# Mutating a minibinder against ribosomal protein uL24

The target is the bacterial large ribosomal subunit protein uL24.

Target sequence: MGARLKRNDKVVVLRGRDRGATGDVLRVLEGGRVIVSGVNLVKRHQSGQRFTESGIIEREAPIDASNVMLVDPKTDKPTRVRSGRDKDDKRVRIAAKSGSVLD

Starting binder sequence: EDLGERYMRRVRAASPDELSRVYYAMVRAARAEYERRIGGSERLEREFRRRSVEIVLAVHDSIDRATLLQAARDWEQLLDDLERAKQ

In silico complex, binder last:
Amino acid sequence: MGARLKRNDKVVVLRGRDRGATGDVLRVLEGGRVIVSGVNLVKRHQSGQRFTESGIIEREAPIDASNVMLVDPKTDKPTRVRSGRDKDDKRVRIAAKSGSVLD
Amino acid sequence: EDLGERYMRRVRAASPDELSRVYYAMVRAARAEYERRIGGSERLEREFRRRSVEIVLAVHDSIDRATLLQAARDWEQLLDDLERAKQ
Repeated sequence: MGARLKRNDKVVVLRGRDRGATGDVLRVLEGGRVIVSGVNLVKRHQSGQRFTESGIIEREAPIDASNVMLVDPKTDKPTRVRSGRDKDDKRVRIAAKSGSVLD
Repeated sequence: EDLGERYMRRVRAASPDELSRVYYAMVRAARAEYERRIGGSERLEREFRRRSVEIVLAVHDSIDRATLLQAARDWEQLLDDLERAKQ
């Protein structure tokens, strides 16, 4: 079982209209969904909640986490992720190919 | 003219329907400026990404002029901070 994505992970989109795009995880949502900066932009009506600005805007919509893969920050390449333990026996995420601790 | 001044000017000039376009251009420009002014350090790259995500999260709930003006200032401050840390 692969490790879950976390905020601030760099990911690449594996399929769909944004295939190949990269971005940082902004939020991890329930149900295996994530929001990724610059990915899955959709038009939304922004109501008057901000009082001075309303209209049609583009904003990131959630995508299924299965559609992205973590990019190893050390090698800058996509990687599978496995669970491991650090020196203090705490659970960490490890890039499968490079062995880099991701946490 | 630095990134902050340039994007504050563009944000002030934008119509409401243009704010998203200006914002995503700012995001790309901040990355480009980081690469040009700082680039090359894994530590500074991680710090740039971490602090940029905080700026992006502050905007994400509602794209409006006030939050975009603050984002422009914050990104310029971040670039200045990292440039000093590099040297």

Every structure and outcome here is computed, and none is measured.

## S62P

Binder loop residue S62 only grazes target R59. For the S62P mutant, predicted binding is far worse than for the start, which remains the running best. The model cannot place it reliably on the target. Proline restricts the backbone and may distort the loop.

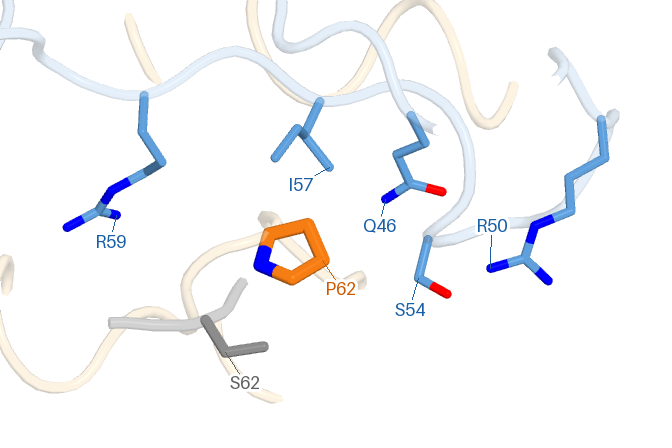
S62P is shown with the old side chain gray, the new one orange, and target Q46, R50, S54, I57 and R59 blue. In every panel, a dashed line is a polar contact in that particular model; the text counts only contacts that most of the models share.

## R49N

In binder helix 3, R49 forms a salt bridge with target D24, hydrogen-bonds to the backbone of target N8 and rests against target K10. According to the structural model, R49N decreases binding. No dependable pose emerges, plausibly because short, neutral asparagine cannot replace the charge pair.

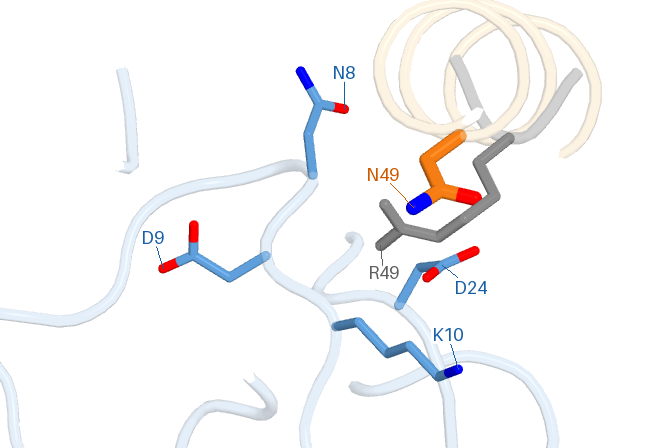
R49N is shown with target N8, D9, K10 and D24.

## L57Y

Binder L57, also in helix 3, lies against target R7 and L26. The short version for L57Y: likely much worse binding. Its placement becomes uncertain, and the ring may be too large for the space leucine fills.

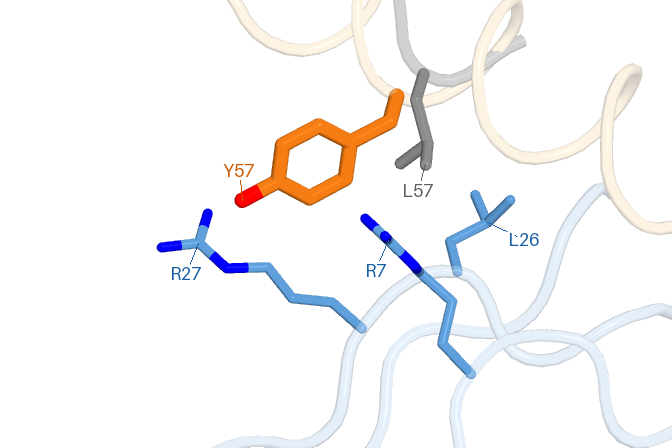
L57Y is shown with target R7, L26 and R27.

## P16H/S62F

Binder P16, in helix 2, brushes target E53 and S54, while binder S62 skims target R59. Put simply, P16H/S62F is predicted to make the binder stick far less tightly. With no reliable complex to inspect, we cannot tell which larger side chain is responsible.

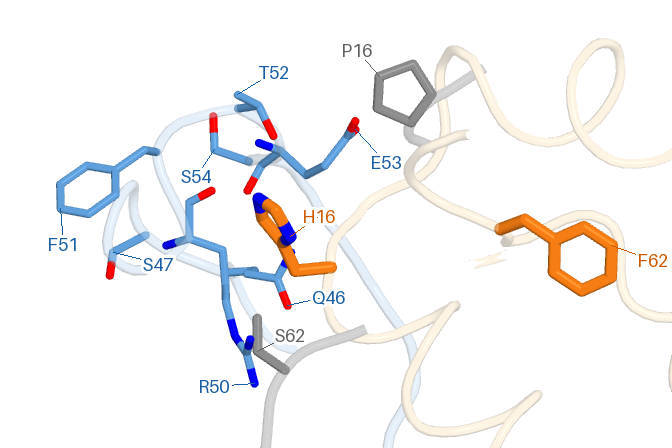
P16H/S62F is laid onto the earlier design's pose, with target residues including Q46, R50, E53 and S54.

## Y24W/T67Y

In binder helix 2, Y24 packs against target L41 and E60 and hydrogen-bonds to the latter. Binder T67, in helix 4, has no consistent partner. For this mutant, the modelled interface binds worse. The docking is unresolved; tryptophan may fit poorly, but its effect cannot be separated from that of T67Y.

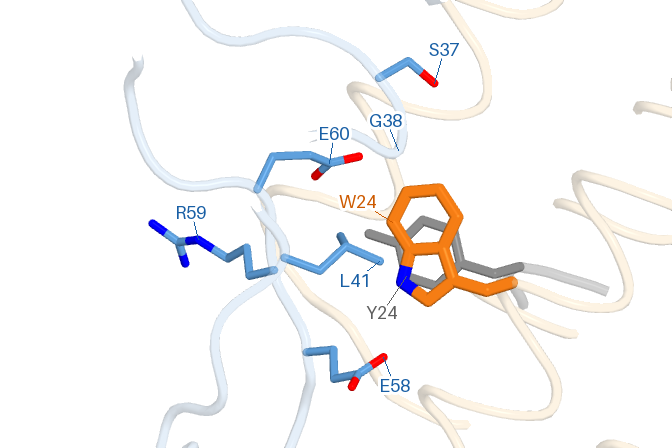
Y24W is shown with target S37, G38, L41, E58, R59 and E60.

## V53R

Binder V53, in helix 3, nestles against target R7, D24 and L26. According to the model, V53R sharply decreases binding. No trustworthy arrangement remains. Arginine could in principle pair with target D24, but it probably crowds the site and may repel target R7.

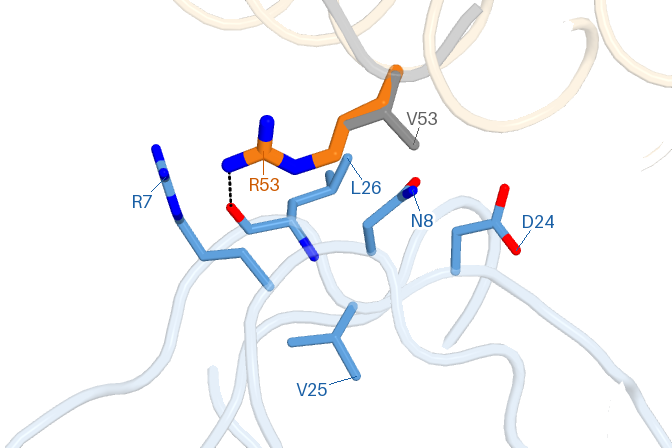
V53R is shown with target R7, N8, D24, V25 and L26.

## Y24I

This mutation removes the binder ring that meets target L41 and E60. The short version for Y24I: likely worse binding. The bound position is uncertain, perhaps because a short, branched side chain loses both tyrosine's reach and its hydrogen bond.

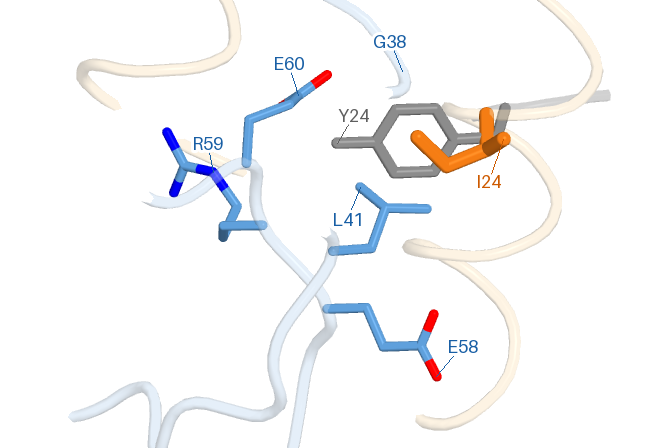
Y24I is shown with target G38, L41, E58, R59 and E60.

## S20E/H60Y

Binder S20, in helix 2, sits against target E58 and hydrogen-bonds to its backbone. Binder H60, in helix 3, packs against target I35 and R59, hydrogen-bonds to target R27 and E60, and has a backbone hydrogen bond with target R59. Together, these mutations are expected to make the binder stick much less tightly. The model finds no convincing pose, and either larger residue could be crowding its site.

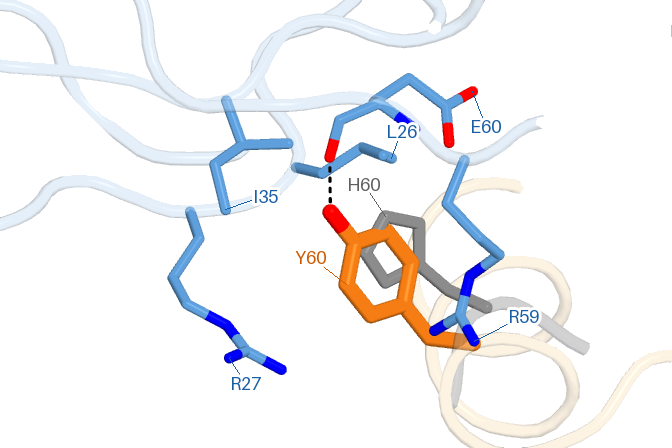
H60Y is shown with target L26, R27, I35, R59 and E60.

## Y24M

A flexible, nonpolar chain replaces the binder tyrosine beside target L41 and E60. For the Y24M mutant, predicted binding is worse. Again the placement is unreliable, suggesting that hydrophobicity alone does not replace tyrosine.

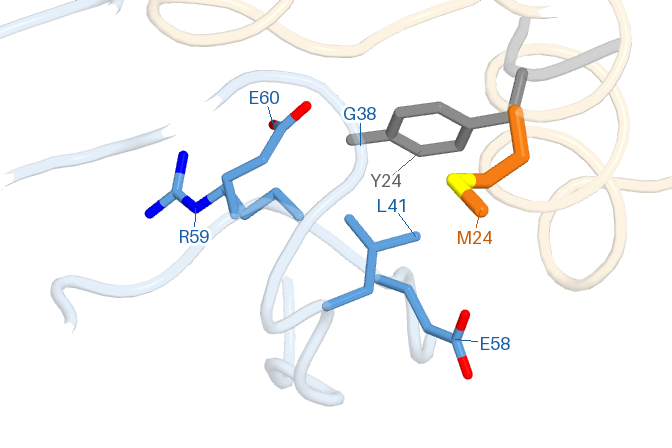
Y24M is shown with target G38, L41, E58, R59 and E60.

## S20K

Binder S20, which hydrogen-bonds to the backbone of target E58, now changes alone. According to the structural model, S20K greatly decreases binding, so the start is still the running best. No clear binding mode survives. Lysine is probably too long to sit so close to the target strand.

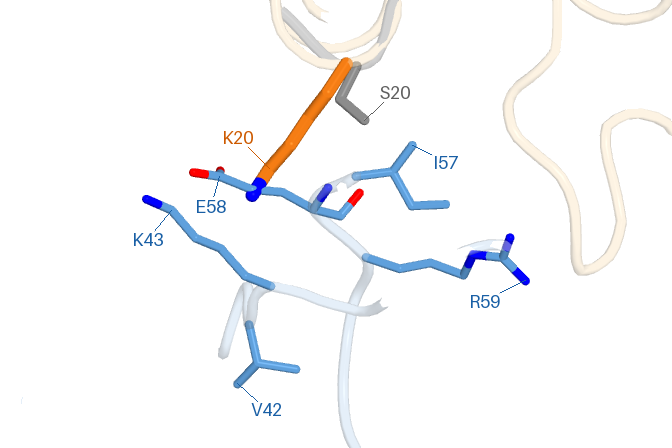
S20K is laid onto the earlier design's pose, with target V42, K43, I57, E58 and R59.

## P16G/E42I

Binder P16 lightly touches target E53 and S54, and binder E42, in helix 3, just reaches target P73 and K74. The short version for P16G/E42I: likely better binding. Both mutations enter the running best.

Binder G16 grazes target E53, while I42 packs against target K74. Binder R49 shifts its packing from target K10 to D24. Isoleucine may suit the hydrocarbon part of lysine, and glycine may let helix 2 settle differently, but neither is tested alone.

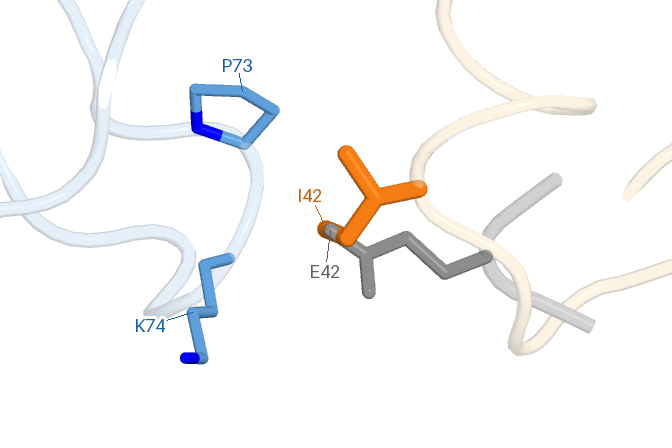
E42I is shown with target P73 and K74.

## S20N/D64T

In the running best, S20 packs against target I57 and E58 and hydrogen-bonds to the latter's backbone. Binder loop residue D64 skims target T52 and E53. Put simply, S20N/D64T is predicted to loosen the binder's hold, and it is not kept.

Binder N20 retains the hydrogen bond and the contact with target I57 but stops packing against target E58. Binder T64 has no lasting contact. The result fits a preference for a small residue at position 20, though D64T may contribute.

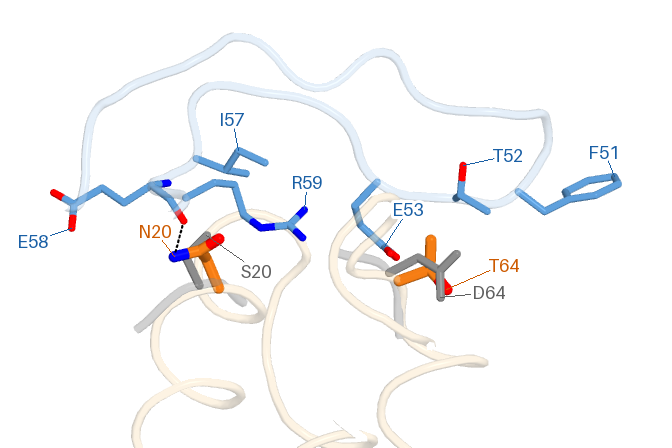
S20N/D64T is shown with target F51, T52, E53, I57, E58 and R59.

## I63F

Binder loop residue I63 makes a backbone hydrogen bond with target Q46 and leans on target R59. For the I63F mutant, the computed interface binds better, and this becomes the running best.

Binder F63 now packs against target I57, and binder R49 moves its packing back from target D24 to K10. The ring probably reaches a hydrophobic surface that isoleucine misses.

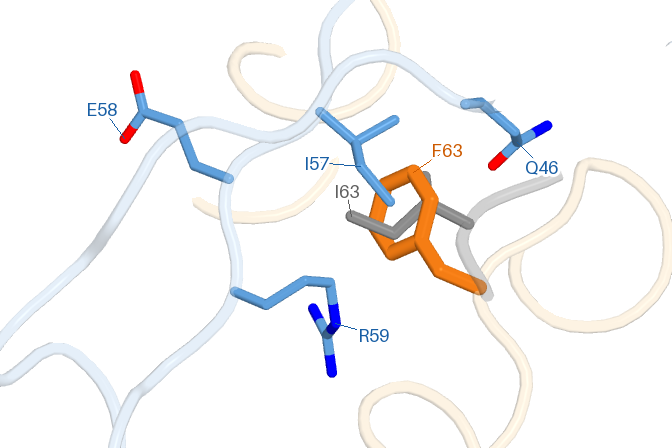
I63F is shown with target Q46, I57, E58 and R59.

## V56Q

Binder V56, in helix 3, rests on target L26. According to the structural model, V56Q increases binding, so it joins the running best.

Binder Q56 keeps that packing and adds a hydrogen bond to target S37. Binder Y24 gains packing against target G38 and E60 and a hydrogen bond to target R59. Packing is lost between binder R49 and target K10, and between binder V53 and target D24. Glutamine likely helps because its stem covers the leucine while its amide reaches a polar partner.

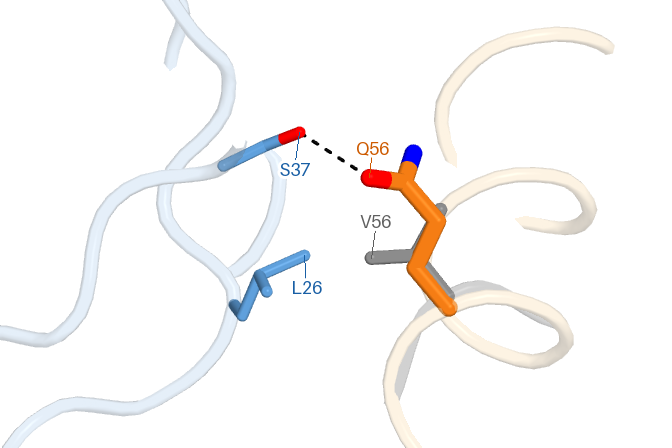
V56Q is shown with target L26 and S37.

## V59Y/D61Q

In binder helix 3, V59 scarcely meets target R59, and D61 forms a salt bridge with target R27. The short version for V59Y/D61Q: likely little change. The running best stands.

Neither new residue holds a steady contact. Binder H60 gains a hydrogen bond to target E60 but loses packing against target I35 and R59, and binder Y24 loses its hydrogen bond to target R59. The salt bridge seems dispensable here, although the contacts do not explain why these losses cost so little.

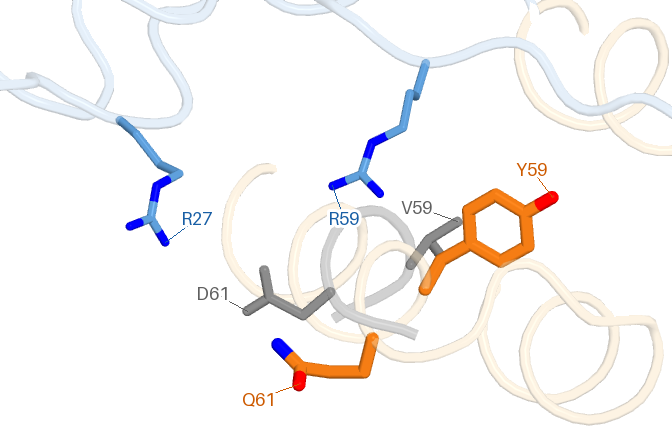
V59Y/D61Q is shown with target R27 and R59.

## Y24Q/F63M

Binder Y24 packs against target G38, L41 and E60 and hydrogen-bonds to target R59 and E60. In the running best, F63 touches target I57 and R59 and has a backbone hydrogen bond with target Q46. Put simply, this mutant is expected to stick about as before, and it is not carried forward.

Binder Q24 only brushes the old packing partners. Binder M63 keeps the contacts with target Q46 and I57, and binder H60 gains a backbone hydrogen bond with target R59. The contacts leave this tolerance largely unexplained. Glutamine's polarity, F63M or the mutations already kept may cushion the loss of tyrosine.

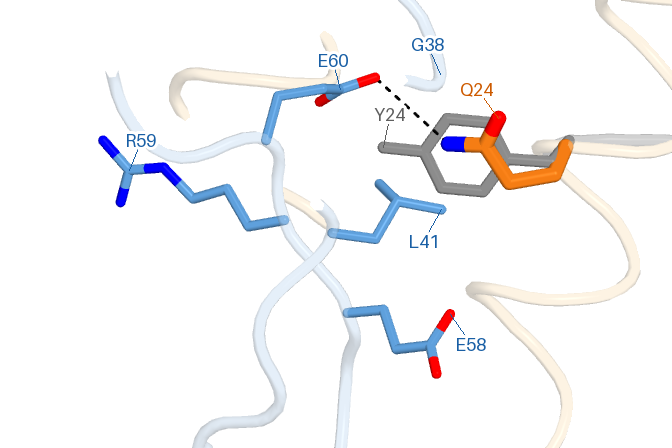
Y24Q is shown with target G38, L41, E58, R59 and E60.

## G4A/S62E

Neither G4, in binder helix 1, nor binder S62 consistently touches the target in the running best. For G4A/S62E, predicted binding is about the same, and neither mutation is kept.

The new residues also lack steady partners. Binder H60 gains a backbone hydrogen bond with target R59, while binder Y24 loses its bond to that residue. Position 62 apparently accepts a flexible polar side chain in this setting.

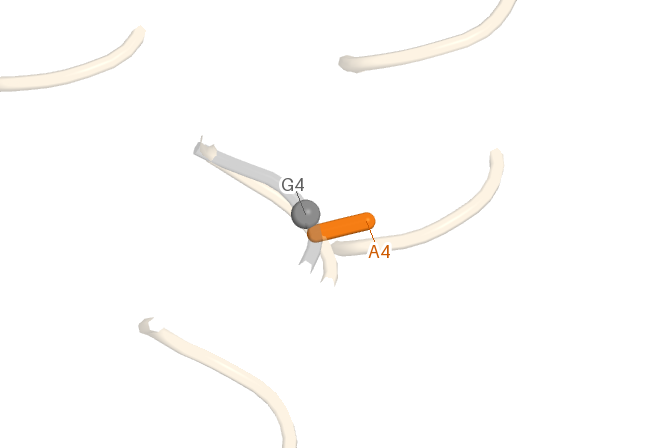
G4A is shown, with no target residue close enough to draw.

## The overall best and what the target wants

The best design carries P16G/E42I/V56Q/I63F. It is predicted to bind far better than the start, with a confidently modelled interface.

Final sequence: EDLGERYMRRVRAASGDELSRVYYAMVRAARAEYERRIGGSIRLEREFRRRSVEIQLAVHDSFDRATLLQAARDWEQLLDDLERAKQ

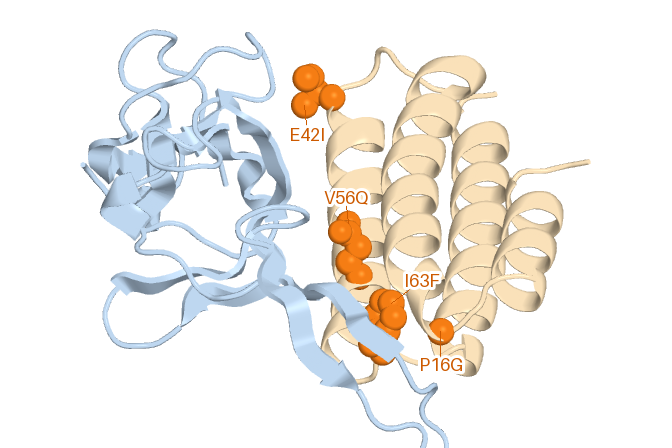
The final complex is shown with the target pale blue, the binder pale orange and the side chains that differ from the start as orange spheres.

The predictions favor a binder whose helix 3 covers target R7 and L26 with modest aliphatic side chains, V53 and L57, while Q56 both packs and reaches target S37. They favor arginine at binder position 49, opposite target D24. Binder H60 lies against target I35, R59 and E60, though it is never varied alone. Binder D61 and R65 pair with target R27 and E53 respectively, but the first pair appears optional and the second is untested.

Along target I57 to E60, the models prefer a small hydrogen-bonding residue at binder position 20 and a large hydrophobic one, such as phenylalanine, at 63. Tyrosine at binder position 24 outperforms isoleucine and methionine, although glutamine is tolerated alongside F63M in the improved design. Binder G16 and I42 are favored as a pair.

The predictions argue against long charged residues at binder positions 20 and 53, tyrosine at 57, asparagine at 49 and proline at 62, where even a residue with little target contact can matter greatly.